# A nanobody interface with a FaeA/PapI regulator

The starting design is a 124-residue nanobody modelled against a FaeA/PapI family transcriptional regulator from Escherichia.

Target: MKKNHSLIVRFLIAKKNIGVDNVSTREIADSIELTIYQARQQLEYLCQYGVVERISTERGRPTMWRIPC

Starting design: QVQLVESGGGLVQAGGSLRLSCAASRRLSSFLLVAWFRQAPGKEREFVAKILWWSDHTTYGDSVKGRFTISRDNAEYLVYLQMDSLKPEDTAVYYCAALDSDSSPPYGGDDYYWGQGTQVTVSS

A model of the two together, with the target as the first chain:
Amino acid sequence: MKKNHSLIVRFLIAKKNIGVDNVSTREIADSIELTIYQARQQLEYLCQYGVVERISTERGRPTMWRIPC
Amino acid sequence: QVQLVESGGGLVQAGGSLRLSCAASRRLSSFLLVAWFRQAPGKEREFVAKILWWSDHTTYGDSVKGRFTISRDNAEYLVYLQMDSLKPEDTAVYYCAALDSDSSPPYGGDDYYWGQGTQVTVSS
């Protein structure tokens, strides 16, 4: 469970480096072969500690995540 | 197992400067973040500063913003807290804390590993 925290952070940094700041839970889950549920749990943990930020989205849109600016 | 040791504390007059160091038993790239907290007698522990290892993003508590700077060394074993324009209100024990990517401490509560602390005393 915890070993995936580094993978999530590295993936988000790689995306930021190519100009993609906001990444959906689904794309994160797919990239590191987690279920949506597993990815959401780990992203919420990382968000609790300020390692990633949750981006508020409009109704009906997927939750997005980014590295803090 | 993660061990953190703070150093650099001491007595300084108001307006002075100190630099604290946090030495980690593992390379800092194994952590998600390193942070400084402080606790004055009779007060709750207060967030001071943090650095996210992988993004190099820094965050500061409102009471120290503009006066304190968190940074890291090239060898990846030390995190620094440069403290300038010190005030008597900055008097506290300063603690280094780290969020490990792979493990949690056995204490319960938060997932930070904590150092033993270093005393900073700012005289008027």

CDR1 meets target H5 and Y49, CDR2 covers target V9, R10, I13, V51, P68 and C69, and CDR3 reaches target S6, Y45 and Y49. Numbering runs sequentially along each chain, without an antibody scheme, and all replacements are in the binder. Every structure and effect on binding here is computed, not measured.

## The CDR1 and CDR3 face

The first mutant carries L to V at positions 32 and 99, L to F at 33 and D to H at 111. L32 contacts target H5, the others contact target Y49, and D111 also hydrogen-bonds to target Y45. The set is predicted to strongly disfavor binding. No reliable pose emerges, leaving the cause open.

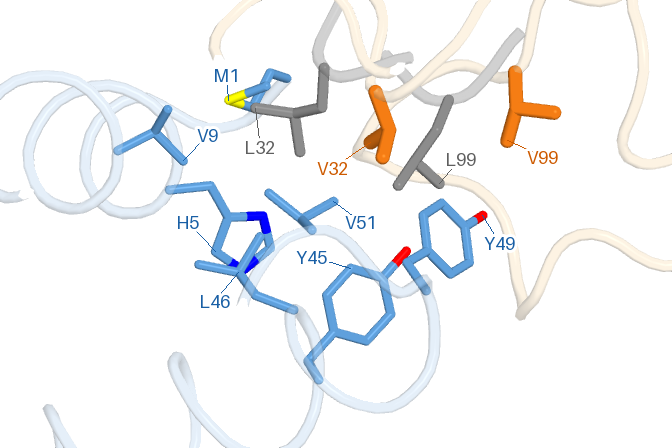
L to V at 32 and 99 near target H5 and Y49, with old side chains gray, new ones orange and target residues blue. The close-ups each come from a single predicted structure, whose polar contacts are dashed; the discussion ignores those that don't recur across predictions.

Next come S to A at position 101, which hydrogen-bonds to target S6, and S to G at 103, which has no stable contact. This pair seems to help predicted binding and becomes the incumbent, the design carried forward. The A101 and G103 backbones bond to target H5 and K3 respectively. Binder D102 gains bonds to the backbone of target H5 and S6, and binder L32 reaches target L46. Smaller residues may let CDR3 settle against the start of this helix.

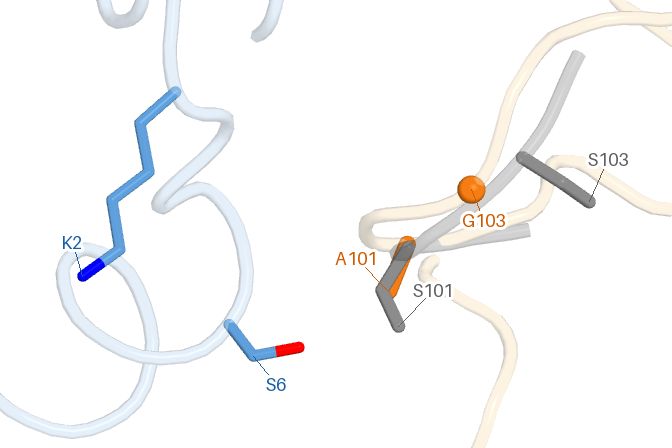
S to A at 101 and S to G at 103, with target K2 and S6.

D to F at position 110 accompanies D to E at 111. D110 grazes target Y49, while D111 bonds to target Y45 and Y49. The mutant is predicted to be a far poorer binder than the incumbent. Its placement is uncertain, so contacts offer no explanation.

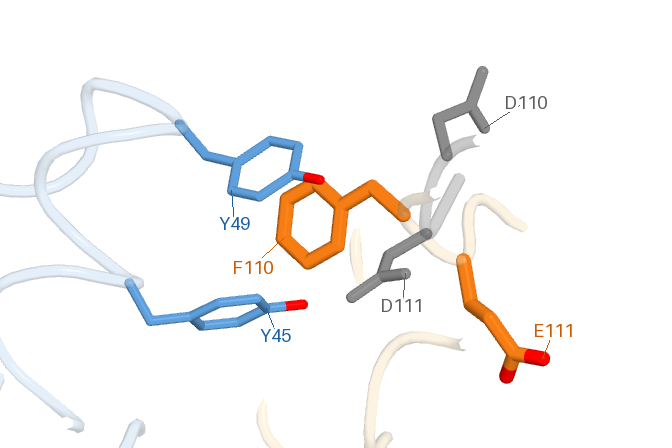
D to F at 110 and D to E at 111, with target Y45 and Y49.

P to A at position 105 and D to Y at 110 change residues that only brush target K3 and Y49 respectively. In the model, they disfavor binding. A101's neighbor along the loop, A105, gains a backbone bond to target K3, but Y110 finds no lasting partner. Losing proline may loosen the loop.

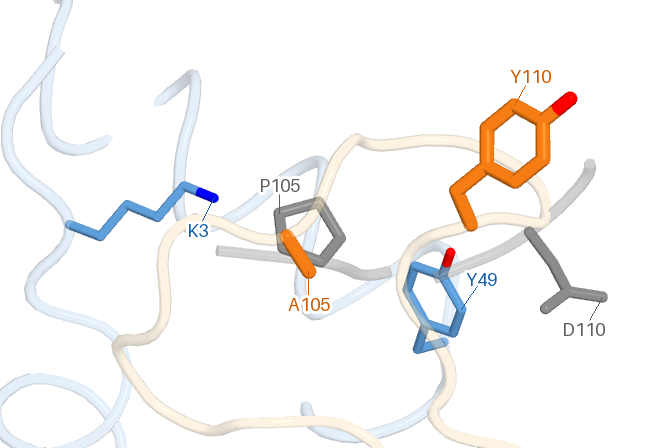
P to A at 105 and D to Y at 110, with target K3 and Y49.

L to F at position 32 joins G to V at 103. L32 rests against target H5, L46 and V51, and the G103 backbone bonds to target K3. Predicted binding suffers badly. F32 adds target S6 and V9, but binder residues 101 to 103 lose their backbone-mediated bonds. Extra bulk at either site probably displaces CDR3.

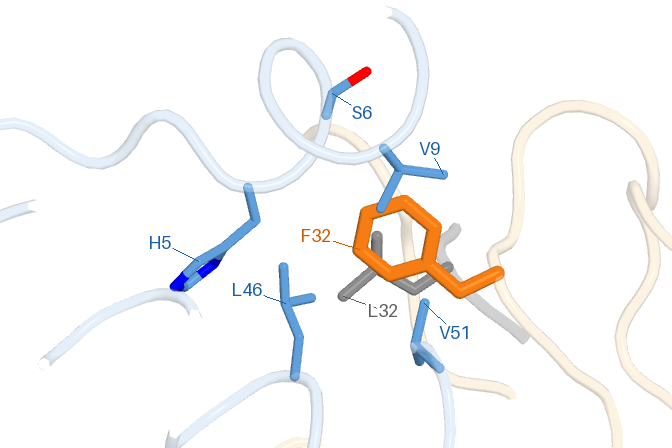
L to F at 32 among target H5, S6, V9, L46 and V51.

## CDR3 and its flanking loops

This mutant combines W to Y at position 54, D to E at 102, S to G at 104 and D to P at 111. W54 lies against target V9 and R10, D102 bonds to target H5 and S6, S104 skims target K3, and D111 bonds to target Y45 and Y49. It is expected to bind less well than the incumbent. Y54 bonds to target R10 and P111 contacts target Y49, but the hydrogen bonds from binder positions 102, 103 and 111 disappear. Glutamate may be too long to cap the target helix.

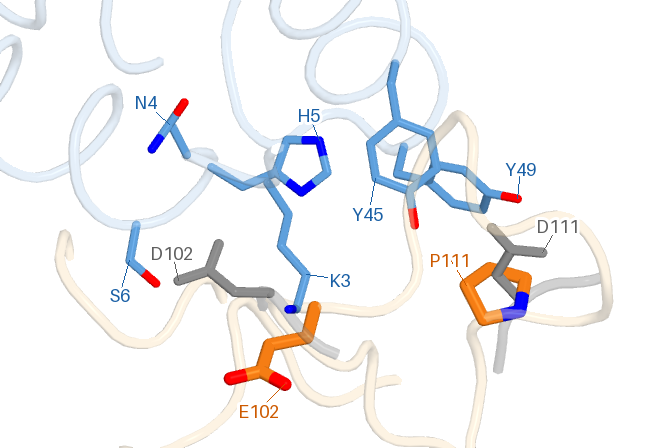
D to E at 102 and D to P at 111, with target H5, S6, Y45 and Y49.

L to F at position 32 returns with P to W at 105, D to T at 110 and Y to I at 112. L32 contacts target H5, L46 and V51, P105 grazes target K3, and the others border target Y49. The combination heavily disfavors modelled binding. Without a dependable pose, the reason is unclear.

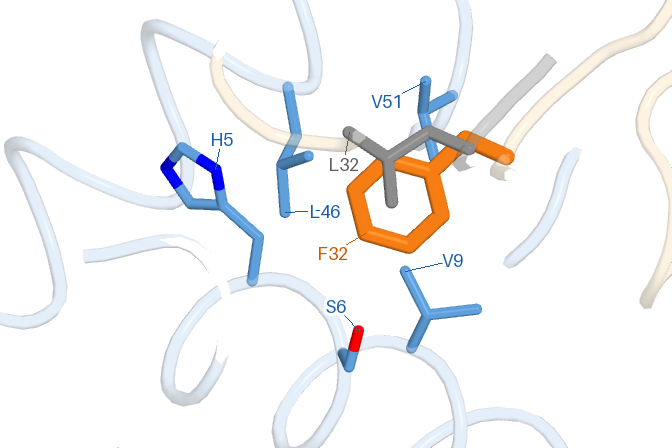
L to F at 32, with target H5, L46 and V51.

L to F at position 33 and P to D at 105 alter light contacts, the former with target Y49 and V51, the latter with target K3. They seem to hurt predicted binding severely. F33 sits more closely against its partners, but D105 makes no stable contact and binder D111 stops packing against target Y45. The added ring may crowd CDR3.

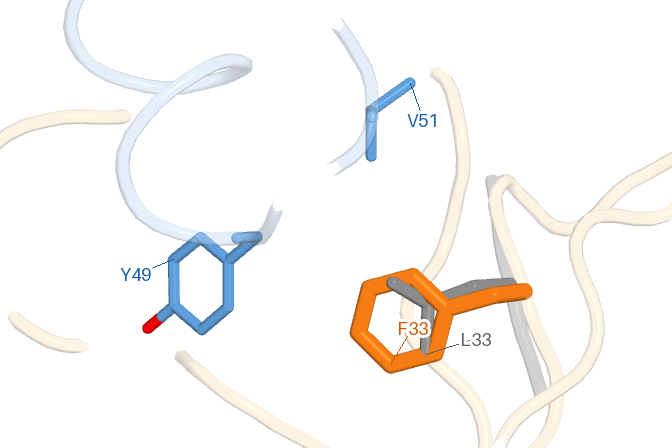
L to F at 33 beside target Y49 and V51.

## Around target Y45 and Y49

S to L at position 55, which skims target I13 and I67, comes with D to Y at 111, which bonds to target Y45 and Y49. The prediction is a much poorer binder. L55 nestles against those isoleucines and Y111 against those tyrosines, but the bond to target Y45 goes. The contacts do not readily explain so large a drop.

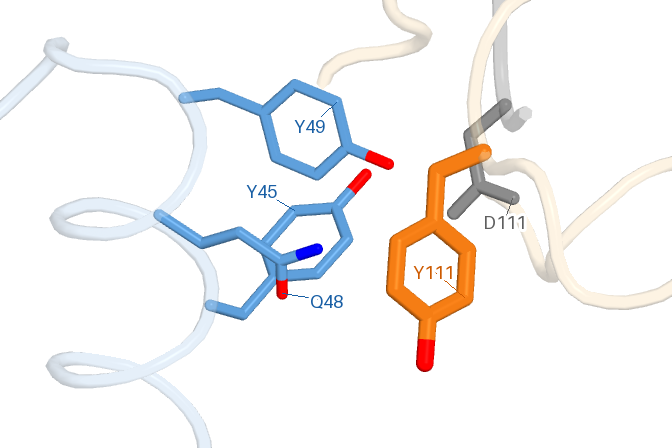
D to Y at 111, with target Y45, Q48 and Y49.

L to V at position 99 shortens a side chain touching target Y49, and D to S at 111 changes the partner of target Y45 and Y49. Together they disfavor computed binding. V99 keeps its contact and S111 bonds to both tyrosines, so no lost contact accounts for the result.

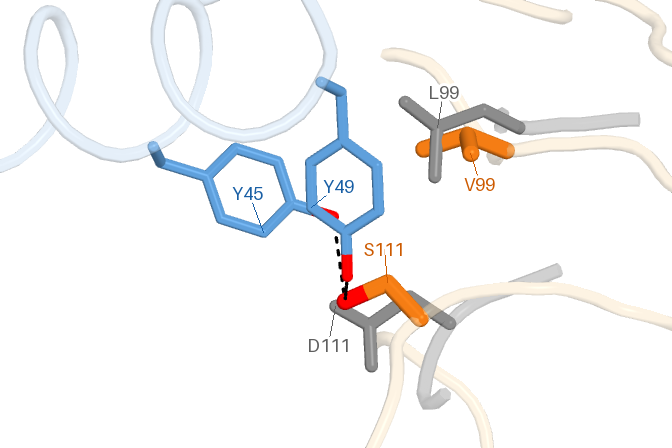
L to V at 99 and D to S at 111, with target Y45 and Y49.

K to H at position 50 is paired with D to E at 111. K50 bonds to the backbone of target Y49, and D111 to both target tyrosines. The pair seems to hurt predicted binding. H50 only brushes target Y49 and G50, E111 packs without bonding, and binder G103 loses its bond to target K3. Histidine probably lacks lysine's reach.

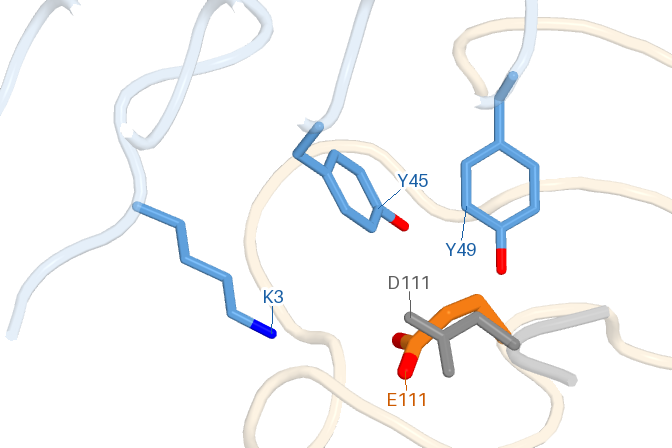
D to E at 111, with target K3, Y45 and Y49.

W to Y at position 54, facing target V9 and R10, now accompanies L to I at 99, facing target Y49. This is predicted to be a better binder and becomes the incumbent. Y54 adds target S6, I99 keeps its partner, and binder D111 shifts its side-chain bond from target Y45 to Y49. The smaller, polar-tipped ring may suit the partly polar helix face, though neither replacement is tested alone.

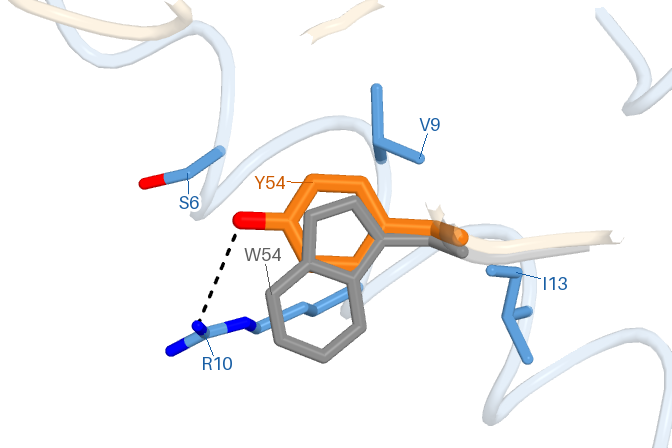
W to Y at 54, with target S6, V9, R10 and I13.

The next mutant has W to I at position 53, I to L at 99, S to G at 104 and D to P at 111. W53 has no lasting contact, S104 grazes target K3, I99 meets target Y49, and D111 meets target Y45 and Y49. The set favors predicted binding and is carried forward. I53 stays clear of the target, while L99 and P111 each rest against both tyrosines. The G104 and P105 backbones bond to target K3, which binder Y107 also contacts. The same glycine and proline appeared in a poorer mutant with E102, so their value may depend on keeping binder D102.

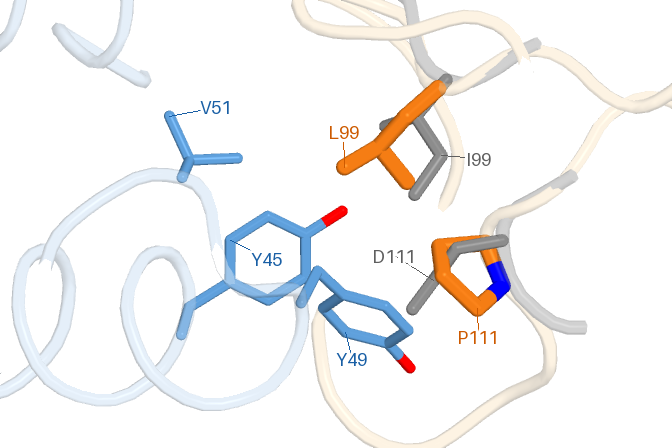
I to L at 99 and D to P at 111, with target Y45, Y49 and V51.

## The target's first helix and adjoining surface

D to T at position 102, which bonds to target H5 and S6, comes with Y to V at 112, which contacts target Y49. They appear to hurt modelled binding greatly. V112 keeps its partner, but T102 merely skims target K3, and binder A101 and G103 lose their backbone bonds. Aspartate's negative charge likely suits the exposed backbone NH groups at the helix start.

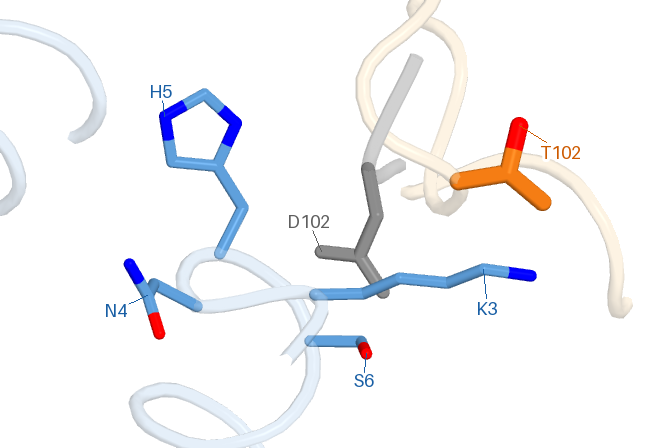
D to T at 102, with target K3, N4, H5 and S6.

L to F at positions 33 and 99 joins P to F at 105 and Y to M at 112. P105 bonds through its backbone to target K3, and the others border target Y49. The mutant is expected to be far poorer than the incumbent. It cannot be placed reliably, so crowding is only a guess.

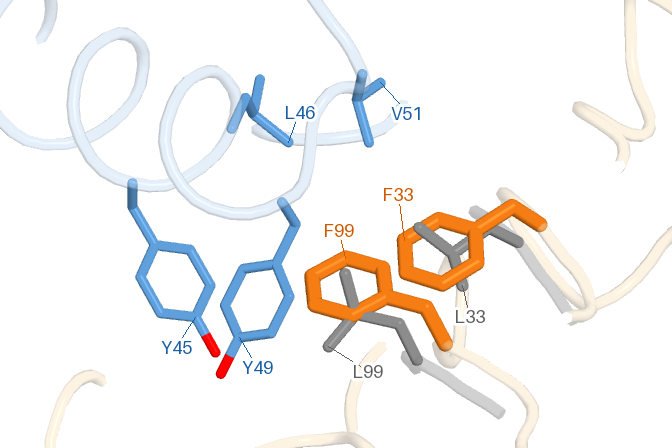
L to F at 33 and 99, with target Y45, L46, Y49 and V51.

L to Y at position 32 and P to Y at 105 change the residue touching target H5 and V51 and one bonded to target K3. They strongly disfavor predicted binding. The pose is unresolved, though large rings may simply not fit.

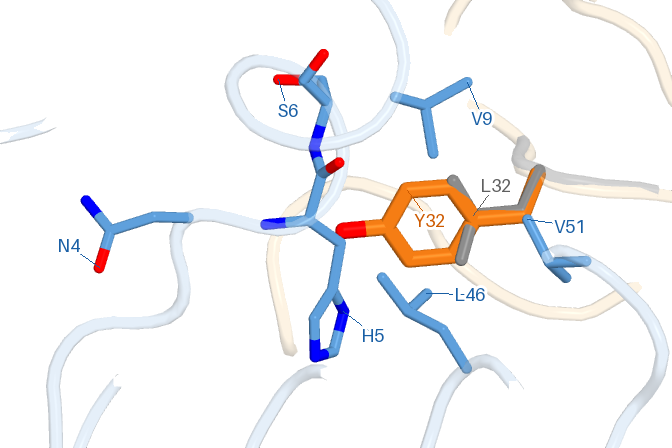
L to Y at 32, laid onto the earlier design's pose, with target H5, L46 and V51.

L to K at position 32, beside target H5 and V51, accompanies L to I at 52, beside target V51 and P68. Computed binding falls sharply. The binder adopts another pose, with K32 against target I13 and I52 against target P68 and C69. The largely nonpolar original site may not tolerate a charge.

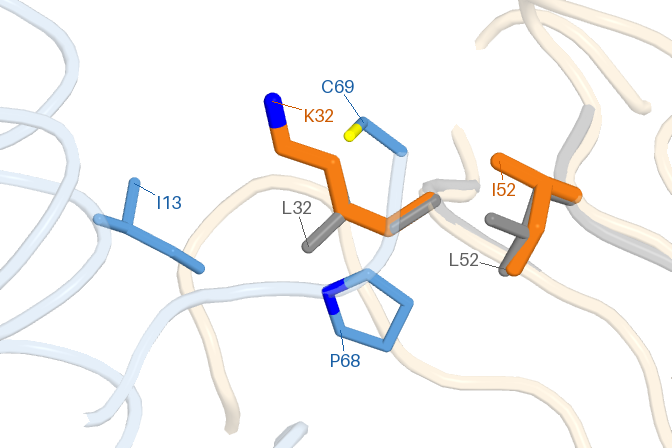
L to K at 32 and L to I at 52, with the old binder laid onto the new pose near target I13, P68 and C69.

Y to K at position 54 comes with H to F at 57. Y54 covers target S6, V9 and R10, and H57 meets target P68 and C69. The model indicates a far poorer binder. The pose changes and neither new residue holds a contact. Lysine removes an aromatic surface and may be repelled by target R10.

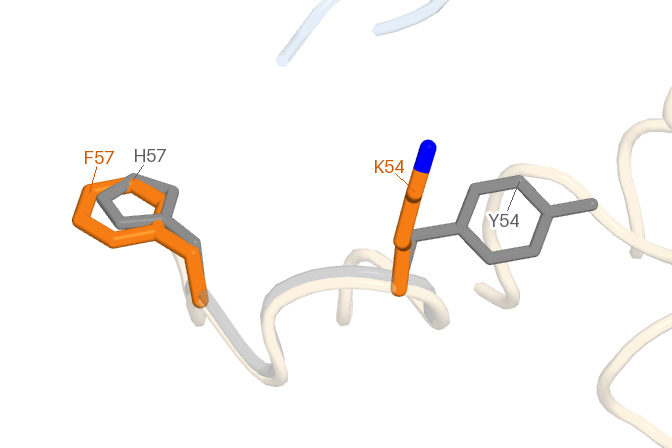
Y to K at 54 and H to F at 57, with the old binder laid onto the new pose and no target residue close enough to draw.

Another mutant carries L to N at position 32, D to Q at 102, G to Q at 103 and P to F at 105. L32 contacts target H5 and V51, D102 bonds to target H5 and S6, and the others bond to target K3. The set is predicted to strongly disfavor binding. No trustworthy pose results, possibly because CDR3 no longer fits the helix start.

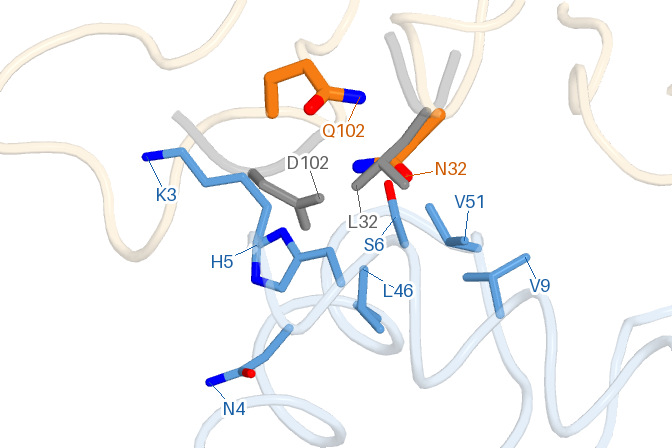
L to N at 32 and D to Q at 102, with target K3, H5, S6 and V51.

## The whole interface

The best design is the last incumbent: QVQLVESGGGLVQAGGSLRLSCAASRRLSSFLLVAWFRQAPGKEREFVAKILIYSDHTTYGDSVKGRFTISRDNAEYLVYLQMDSLKPEDTAVYYCAALDADGGPPYGGDPYYWGQGTQVTVSS

It keeps W to I at position 53, W to Y at 54, S to A at 101, S to G at 103 and 104, and D to P at 111. Its interface is confidently modelled, and it is predicted to bind far better than the starting design.

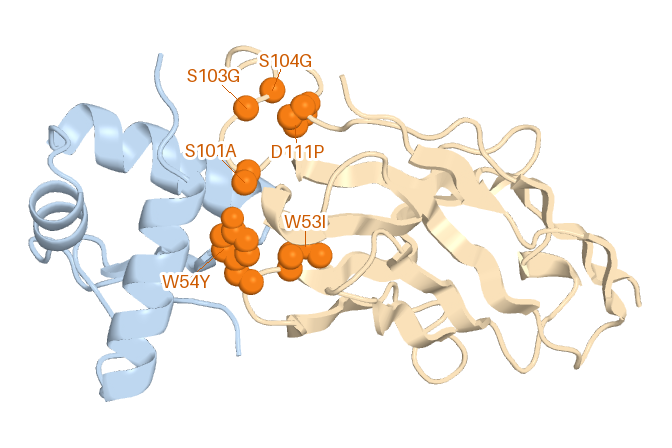
The final complex, with the target pale blue, the binder pale orange and side chains that differ from the start as orange spheres.

The predictions favor a CDR3 that hugs target K3, H5 and S6, with aspartate at binder position 102, small residues at 101, 103 and 104, and proline at 105. Target Y45 and Y49 are well served by nonpolar and aromatic packing from binder L99, Y107, P111 and Y112, with the long binder K50 reaching the target backbone. Elsewhere, the favored binder has leucines at 32 and 52 against target V51, an aromatic ring at 54 over target V9 and R10, and histidine at 57 beside target P68 and C69.

Because replacements always come in groups, single-position preferences remain inferences. The predictions argue against replacing binder L32 or D102, adding bulk at 33, 103 or 105, or putting lysine at 54. They also disfavor extra packing that comes at the cost of CDR3's hydrogen bonds to the start of the target helix.